Side-chain chemistry of a minibinder against a CENP-V/GFA domain

The site on this CENP-V/GFA domain-containing protein mixes aromatic rings with charged side chains and loops whose backbone groups are open to hydrogen bonding. A binder has to cover the greasy surfaces while compensating the polar groups it takes away from water. Here that job falls to a 63-residue minibinder with three helices.

Target sequence: MLEGSCHCGAVRWTFDGVPQDATACNCTVCRRYGVLWTYDFENERIRVSGQTKAYTRGKTLEFHFCPECGCVAYWRACFAQEDGRRRIAVNLRLTQPDAIAAIPIDHFDGLVSFDDLPRDGRCVRDMWF

Starting binder sequence: QNYSREEKLRALEKYARKHQGLDLEEYLHLFAAAQGRKKKKFSDKEREKILEEMVKDIFLIHQ

Structure prediction before any mutation:
């Protein structure tokens, strides 16, 4: 089980198992956050806790951040499926770097195509800085 | 907008799978329902209008 938290510890997430990919999205929101995402469904492999505020543009996604220390912790889909599950992604930068260092980067075009870009063999350790 | 209609629809389909965990048809119905437009079947004109709104929404979020 992988665990992450904001800097002050008030907002936390858990991921069951090891993420297969770390998504580096180039969209205008994600480049400003400097975030690497891993995706799943809330209350399946990902659980979140703690008080957040949401930054919302449009009608389909909420970006949740800790109101005390400002760390963006996850985004959550505004829609629940019929079974109550929601799409969610957590910010992998909120966990220990060595726990995610070997995870491959999923380069993603979040500006135009919303499609995966070619893999280049880089892992999280290659893009940490 | 410089992108063709086909390019926008393909982007929307990819977005639905990655960011919602849904195929395009499921996403369309959930998007419409969240705005009080709940129906079992939409006409071709209604579908096209909803698809255009969905495209505008994802570009608003990310650009």
């Amino acid at each position: 089980m992988l665990e992450g938290s904001c800097h002050c510890g008030a907002v936390r997430w858990t991921f069951d198992g090891v993420p297969q990919d770390a998504t580096a999205c180039n969209c205008t929101v994600c480049r400003r956050y400097g975030v690497l995402w891993t995706y799943d469904f809330e209350n399946e492999r990902i659980r979140v806790s703690g008080q957040t505020k949401a930054y919302t543009r449009g009608k389909t996604l909420e970006f949740h951040f800790c109101p005390e220390c400002g760390c963006v912790a996850y985004w959550r889909a505004c829609f629940a499926q019929e079974d109550g599950r929601r799409r969610i992604a957590v910010n992998l930068r909120l966990t220990q770097p060595d726990a995610i260092a070997a995870i491959p980067i999923d380069h993603f075009d979040g500006l135009v195509s919303f499609d995966d870009l070619p893999r280049d063999g880089r892992c999280v350790r290659d893009m940490w800085f | 907008q410089n992108y063709s209609r086909e390019e926008k629809l393909r982007a929307l389909e990819k977005y639905a799978r990655k960011h919602q965990g849904l195929d395009l048809e499921e996403y369309l119905h959930l998007f419409a329902a969240a705005q009080g437009r709940k129906k079992k079947k939409f006409s071709d004109k209604e579908r096209e209008k909803i698809l255009e709104e969905m495209v505008k929404d994802i570009f608003l979020i990310h650009q």

The structures and all effects on binding are a prediction model's estimates, presumably sensible ones, and none has been measured. Each variant is made from the best design so far and compared with it.

Lys18Glu, in the binder's first helix, is predicted to bind more weakly than the starting design. The lysine lies against the target's Tyr39 and Phe108 and forms salt bridges with its Asp106 and Asp116. The variant cannot be placed on the target reliably, so we have no new contacts to inspect, but a carboxylate facing those aspartates would probably be repelled.

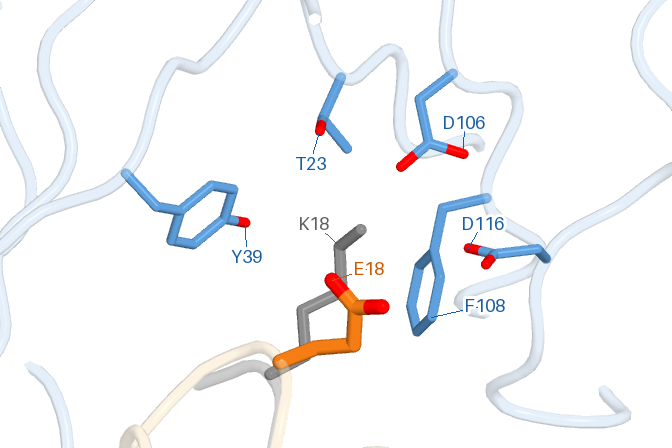
Binder mutation Lys18Glu, with the old side chain in gray, the new one in orange, and target residues including Tyr39, Asp106, Phe108 and Asp116 in blue. Only one of the repeated predictions is pictured each time, with dashes for its possible hydrogen bonds; only those that persist from model to model count as bonds in the text.

With Ile61Asn, in the third helix, predicted binding is essentially unchanged. The isoleucine rests on target Phe63, whereas the asparagine touches target Leu61 and hydrogen-bonds to Thr60 and the Gly58 backbone. Several contacts shift elsewhere too, and the polar gains seem only to offset what is lost. Isoleucine stays.

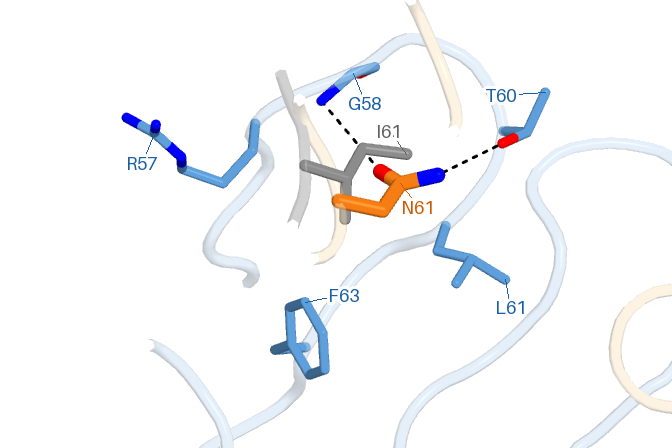
Binder mutation Ile61Asn beside target Gly58, Thr60, Leu61 and Phe63.

Leu30Ile, in the second helix, scores about level with the starting design. Both isomers lean on target Phe79, so moving the branch point apparently matters little to that ring, and the mutation is not kept.

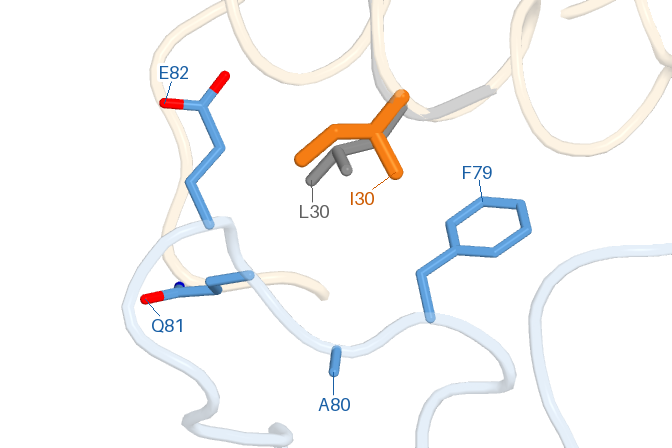
Leu30Ile next to the target stretch from Phe79 to Glu82.

Asp57Tyr is expected to hurt binding. From the third helix, the aspartate fits against target Gly58 and Lys59 and hydrogen-bonds to the Lys59 backbone and to Thr60. No dependable arrangement of the complex emerges with tyrosine, though a bulky ring is plausibly a poor substitute for a compact hydrogen-bond acceptor at this loop.

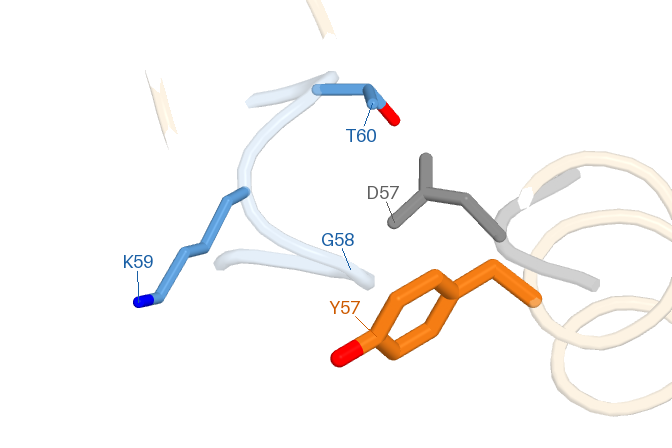
Asp57Tyr with target Gly58, Lys59 and Thr60.

Ile61Leu leaves predicted affinity about where it was. The new leucine keeps the contact with target Phe63 and also reaches the target's Arg57 and Leu61, while hydrogen bonds from binder Gln35 to target Lys59 and from binder Asp57 to target Thor60 drop out. This looks like another even trade at a tolerant position, and isoleucine again remains.

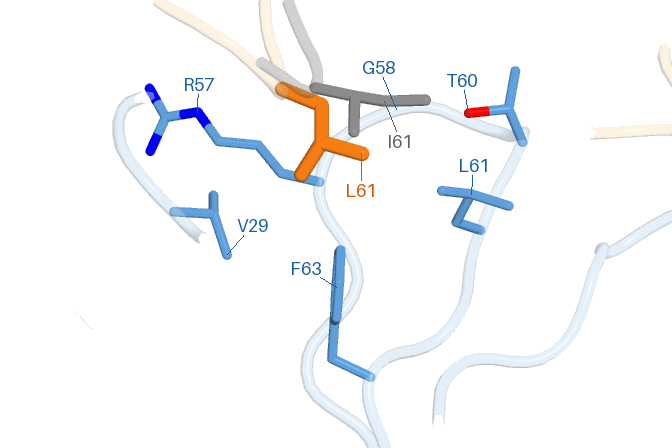
Binder mutation Ile61Leu among target residues including Arg57, Leu61 and Phe63.

Lys18His makes no appreciable difference to predicted binding and is not carried forward. Histidine gives up the salt bridges to target Asp106 and Asp116 and the contact with Tyr39, but stays on Phe108 and finds a hydrogen bond to Asp115. Taken with the glutamate result, this suggests that the acidic patch can do without a full positive charge, provided it gets a polar partner that is not itself negative.

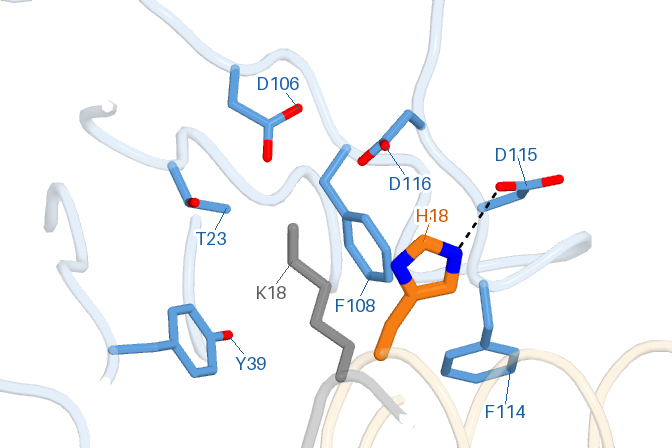
Lys18His near target Asp106, Phe108, Asp115 and Asp116.

For Leu30Val, predicted affinity is much the same. The shorter valine still reaches target Phe79, and binder His19 picks up a contact with target Leu61. The full bulk of leucine seems unnecessary here, but the starting sequence remains the best design so far.

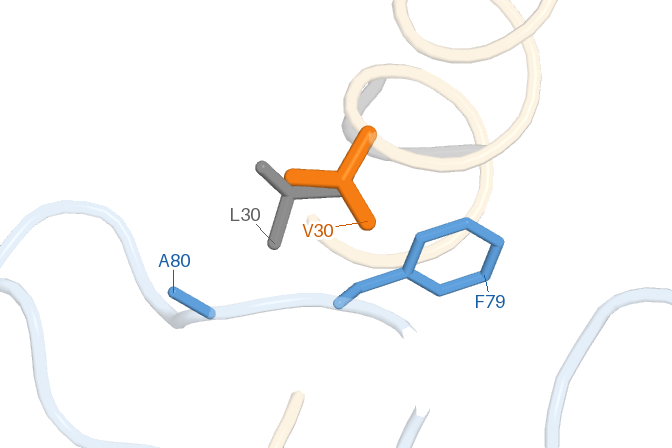
Leu30Val beside target Phe79 and Ala80.

Ala11Gln, in the first helix, is predicted to bind much more tightly and becomes the best design so far. Alanine only grazes target Val112, Ser113 and Phe114. Glutamine is long enough to hydrogen-bond to the Val112 backbone and lie against the Phe114 ring. It probably suits this spot because its amide satisfies a main-chain group while the rest of the side chain covers aromatic surface. The gain comes despite binder Phe31 losing touch with target Phe79.

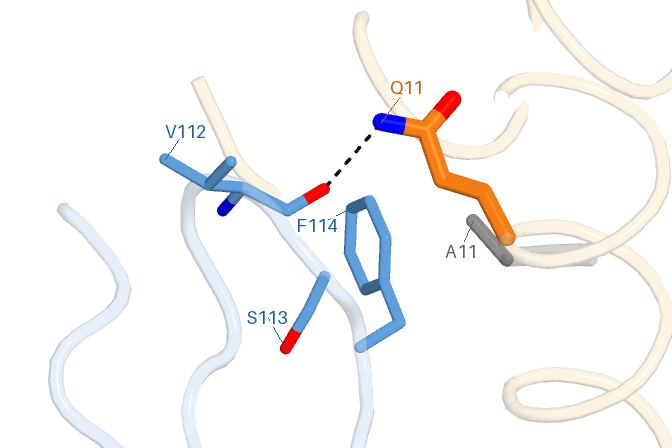
Ala11Gln with target Val112, Ser113 and Phe114.

On that background, Leu30Ser increases predicted affinity and is also kept. Leucine here touches target Phe79 and Gln81, and serine retains only Phe79. Meanwhile binder Gln20 gains a hydrogen bond to target Gln81, binder Lys14 settles on target Phe114, and a few contacts near the binder's C terminus disappear. Since isoleucine and valine were neutral, albeit in the starting design, one reading is that a small polar residue lets Gln81 find a better partner.

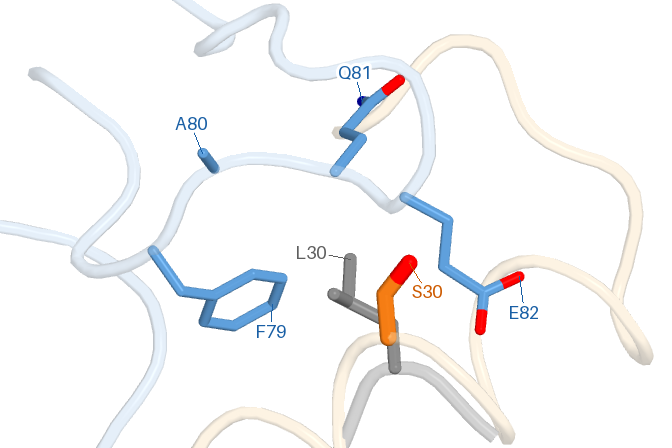
Leu30Ser alongside target Phe79, Ala80, Gln81 and Glu82.

Gly21Phe scores far below the best design so far. The glycine, in the loop after the first helix, hardly reaches target Arg87. The phenylalanine instead meets target Arg57, with the whole binder sitting differently. The original arrangement may lack room for a ring, or the loop may need backbone angles that only glycine adopts easily.

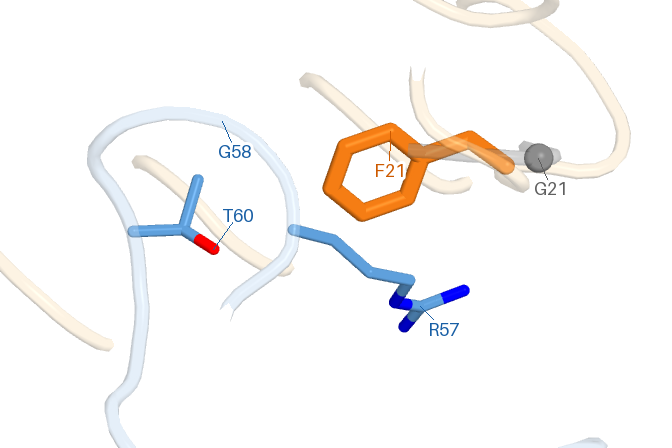
Gly21Phe near target Arg57, Gly58 and Thr60, with the old binder superimposed on the new pose.

Predicted binding is reduced by Phe59Leu, in the third helix. The phenylalanine only brushes target Phe114, and leucine makes no consistent contact with the target at all. Binder His62 also loses target Phe114, and binder Tyr3 loses target Val112. The ring may therefore matter more for positioning its neighbours than for its own contact.

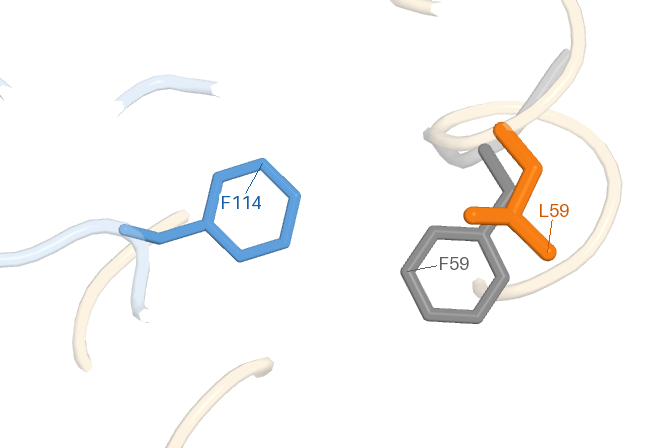
Phe59Leu and target Phe114.

Tyr27His, in the second helix, is expected neither to help nor to hurt, so tyrosine stays. The tyrosine rests on target Phe79, while the smaller histidine just skims that ring and Thr60. The hydrogen bond between binder Gln20 and target Gln81 goes as well, a warning against treating that bond alone as decisive.

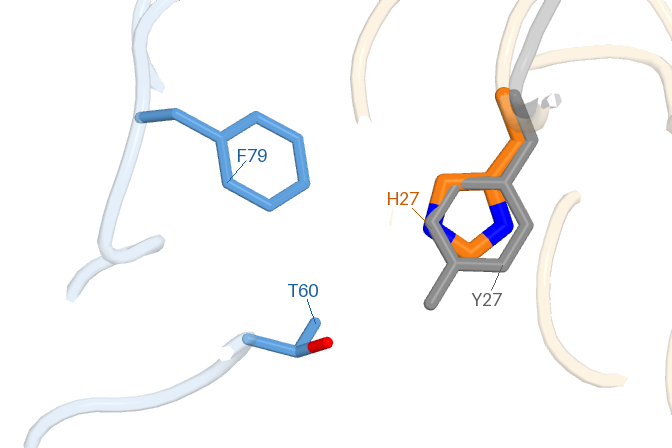
Tyr27His with target Thr60 and Phe79.

With Asp57Leu, predicted affinity decreases sharply. Leucine is similar in shape to aspartate and still touches the target loop, at Gly58 and Thr60, but its side chain cannot hydrogen-bond to the Lys59 backbone or to Thr60. New contacts from binder Ile61 to target Arg57 do not make up the difference. The likely cost is covering polar loop groups without giving them a partner.

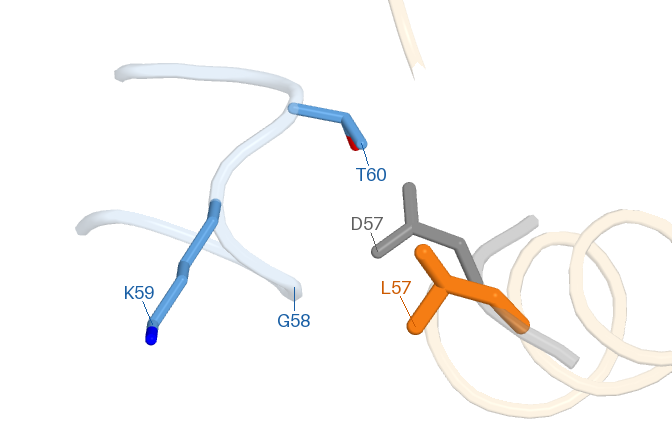
Asp57Leu at the target loop of Gly58, Lys59 and Thr60.

Leu22Phe is predicted to bind far more weakly. Either side chain in this binder loop touches target Gln81, but with phenylalanine the nearby binder Gln20 loses both its backbone and side-chain hydrogen bonds to that residue. Perhaps the larger ring disturbs the fit of the loop, although the contacts only partly explain so large a drop.

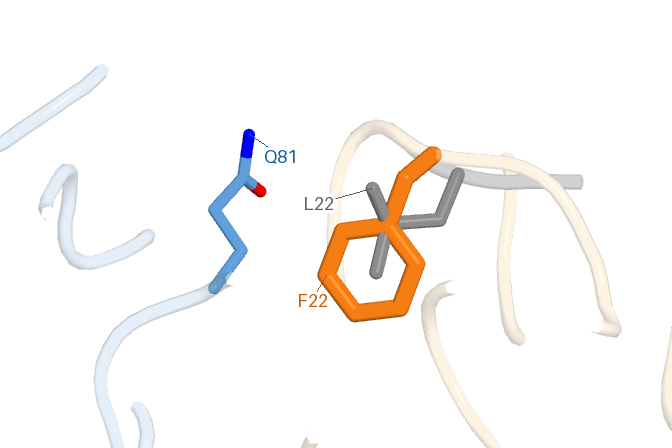
Leu22Phe beside target Gln81.

Asp57Tyr, now made in the Ala11Gln/Leu30Ser design, greatly reduces predicted binding. This time there is a structure to read: tyrosine lies against target Gly58 and Lys59 but makes neither of the aspartate's hydrogen bonds. As with leucine, packing seems unable to replace them. The bond to the Lys59 backbone may matter more, since Ile61Leu lost the one to Thr60 without a net penalty.

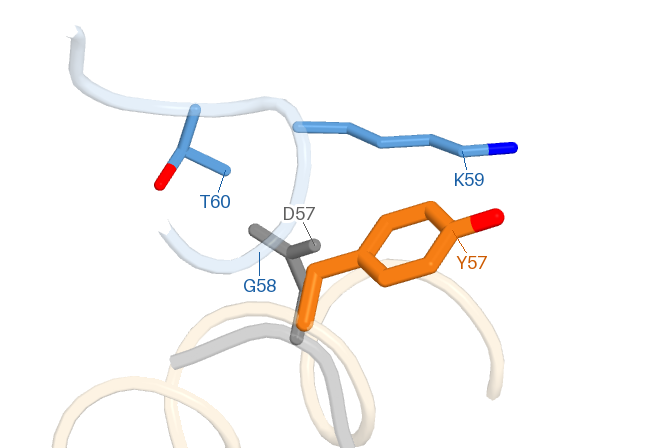
Asp57Tyr against target Gly58, Lys59 and Thr60.

His19Asn, near the end of the first helix, improves predicted binding and is carried forward. Histidine contacts target Trp75 and Phe108. Asparagine keeps Trp75, lets go of Phe108, and hydrogen-bonds through its backbone to target Arg87. Binder Gln20 also comes to rest on Arg87, while binder Lys18 leaves target Tyr39. Because the new bond uses the main chain, the smaller side chain may work by letting the end of the helix seat better.

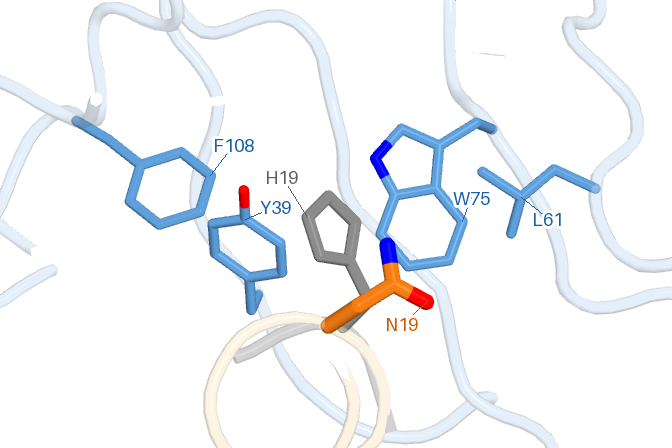
His19Asn among target Tyr39, Leu61, Trp75 and Phe108.

Lys14Asn, also in the first helix, scores about the same as the best design so far and is not adopted. Both residues lie against target Phe114 and Asp115. Asparagine exchanges the salt bridge to Asp115 for a hydrogen bond to the backbone of target Ser113, apparently an interaction of similar worth.

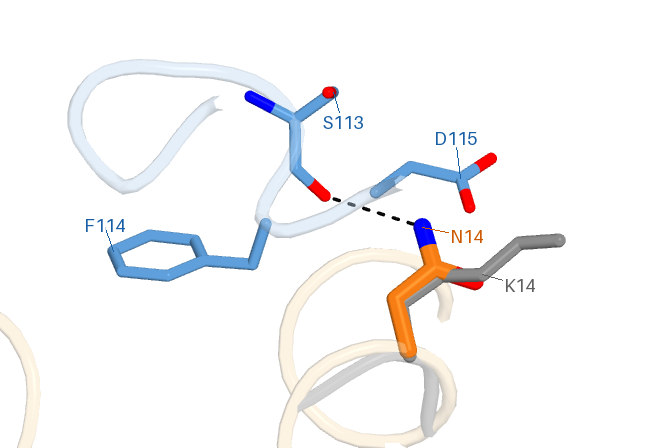
Lys14Asn with target Ser113, Phe114 and Asp115.

The best design of the series is Ala11Gln/His19Asn/Leu30Ser. It is predicted to bind much more tightly than the starting design, and its interface is modelled with confidence.

Final binder sequence: QNYSREEKLRQLEKYARKNQGLDLEEYLHSFAAAQGRKKKKFSDKEREKILEEMVKDIFLIHQ

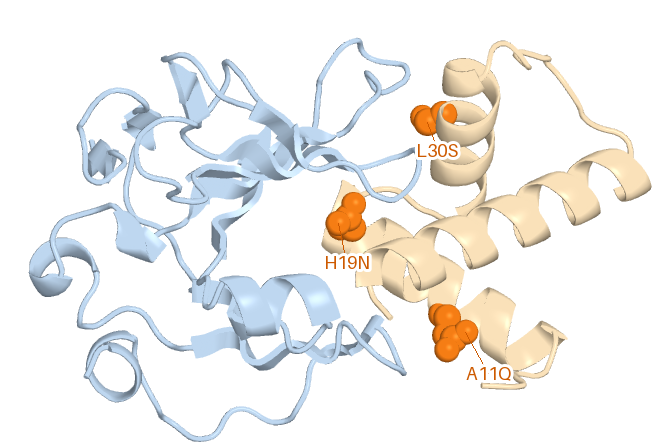
The whole final complex, with the target in pale blue, the binder in pale orange, and the side chains from Ala11Gln/His19Asn/Leu30Ser as orange spheres.

The predictions favor a binder that covers this target's aromatic rings while hydrogen-bonding to the loops beside them. Target Phe114 gathers binder Gln11, Lys14, Tyr15, Ile58, Phe59 and His62, and target Phe79 meets the second helix. The clearest preferences on the binder are for a side chain at position 11 that can reach the target's Val112 backbone, as glutamine does, and a compact acceptor, aspartate, at 57 for the target's Lys59 backbone and Thr60. Smaller polar residues are favored at 19 and 30, namely asparagine and serine, and phenylalanine is preferred to leucine at 59. Position 18 takes lysine or histidine opposite the target's aspartates, and positions 14, 27 and 61 tolerate the alternatives tried. The predictions argue against a negative charge at 18, a hydrophobic or aromatic replacement at 57, and bulky rings in place of Gly21 or Leu22 in the binder's loop.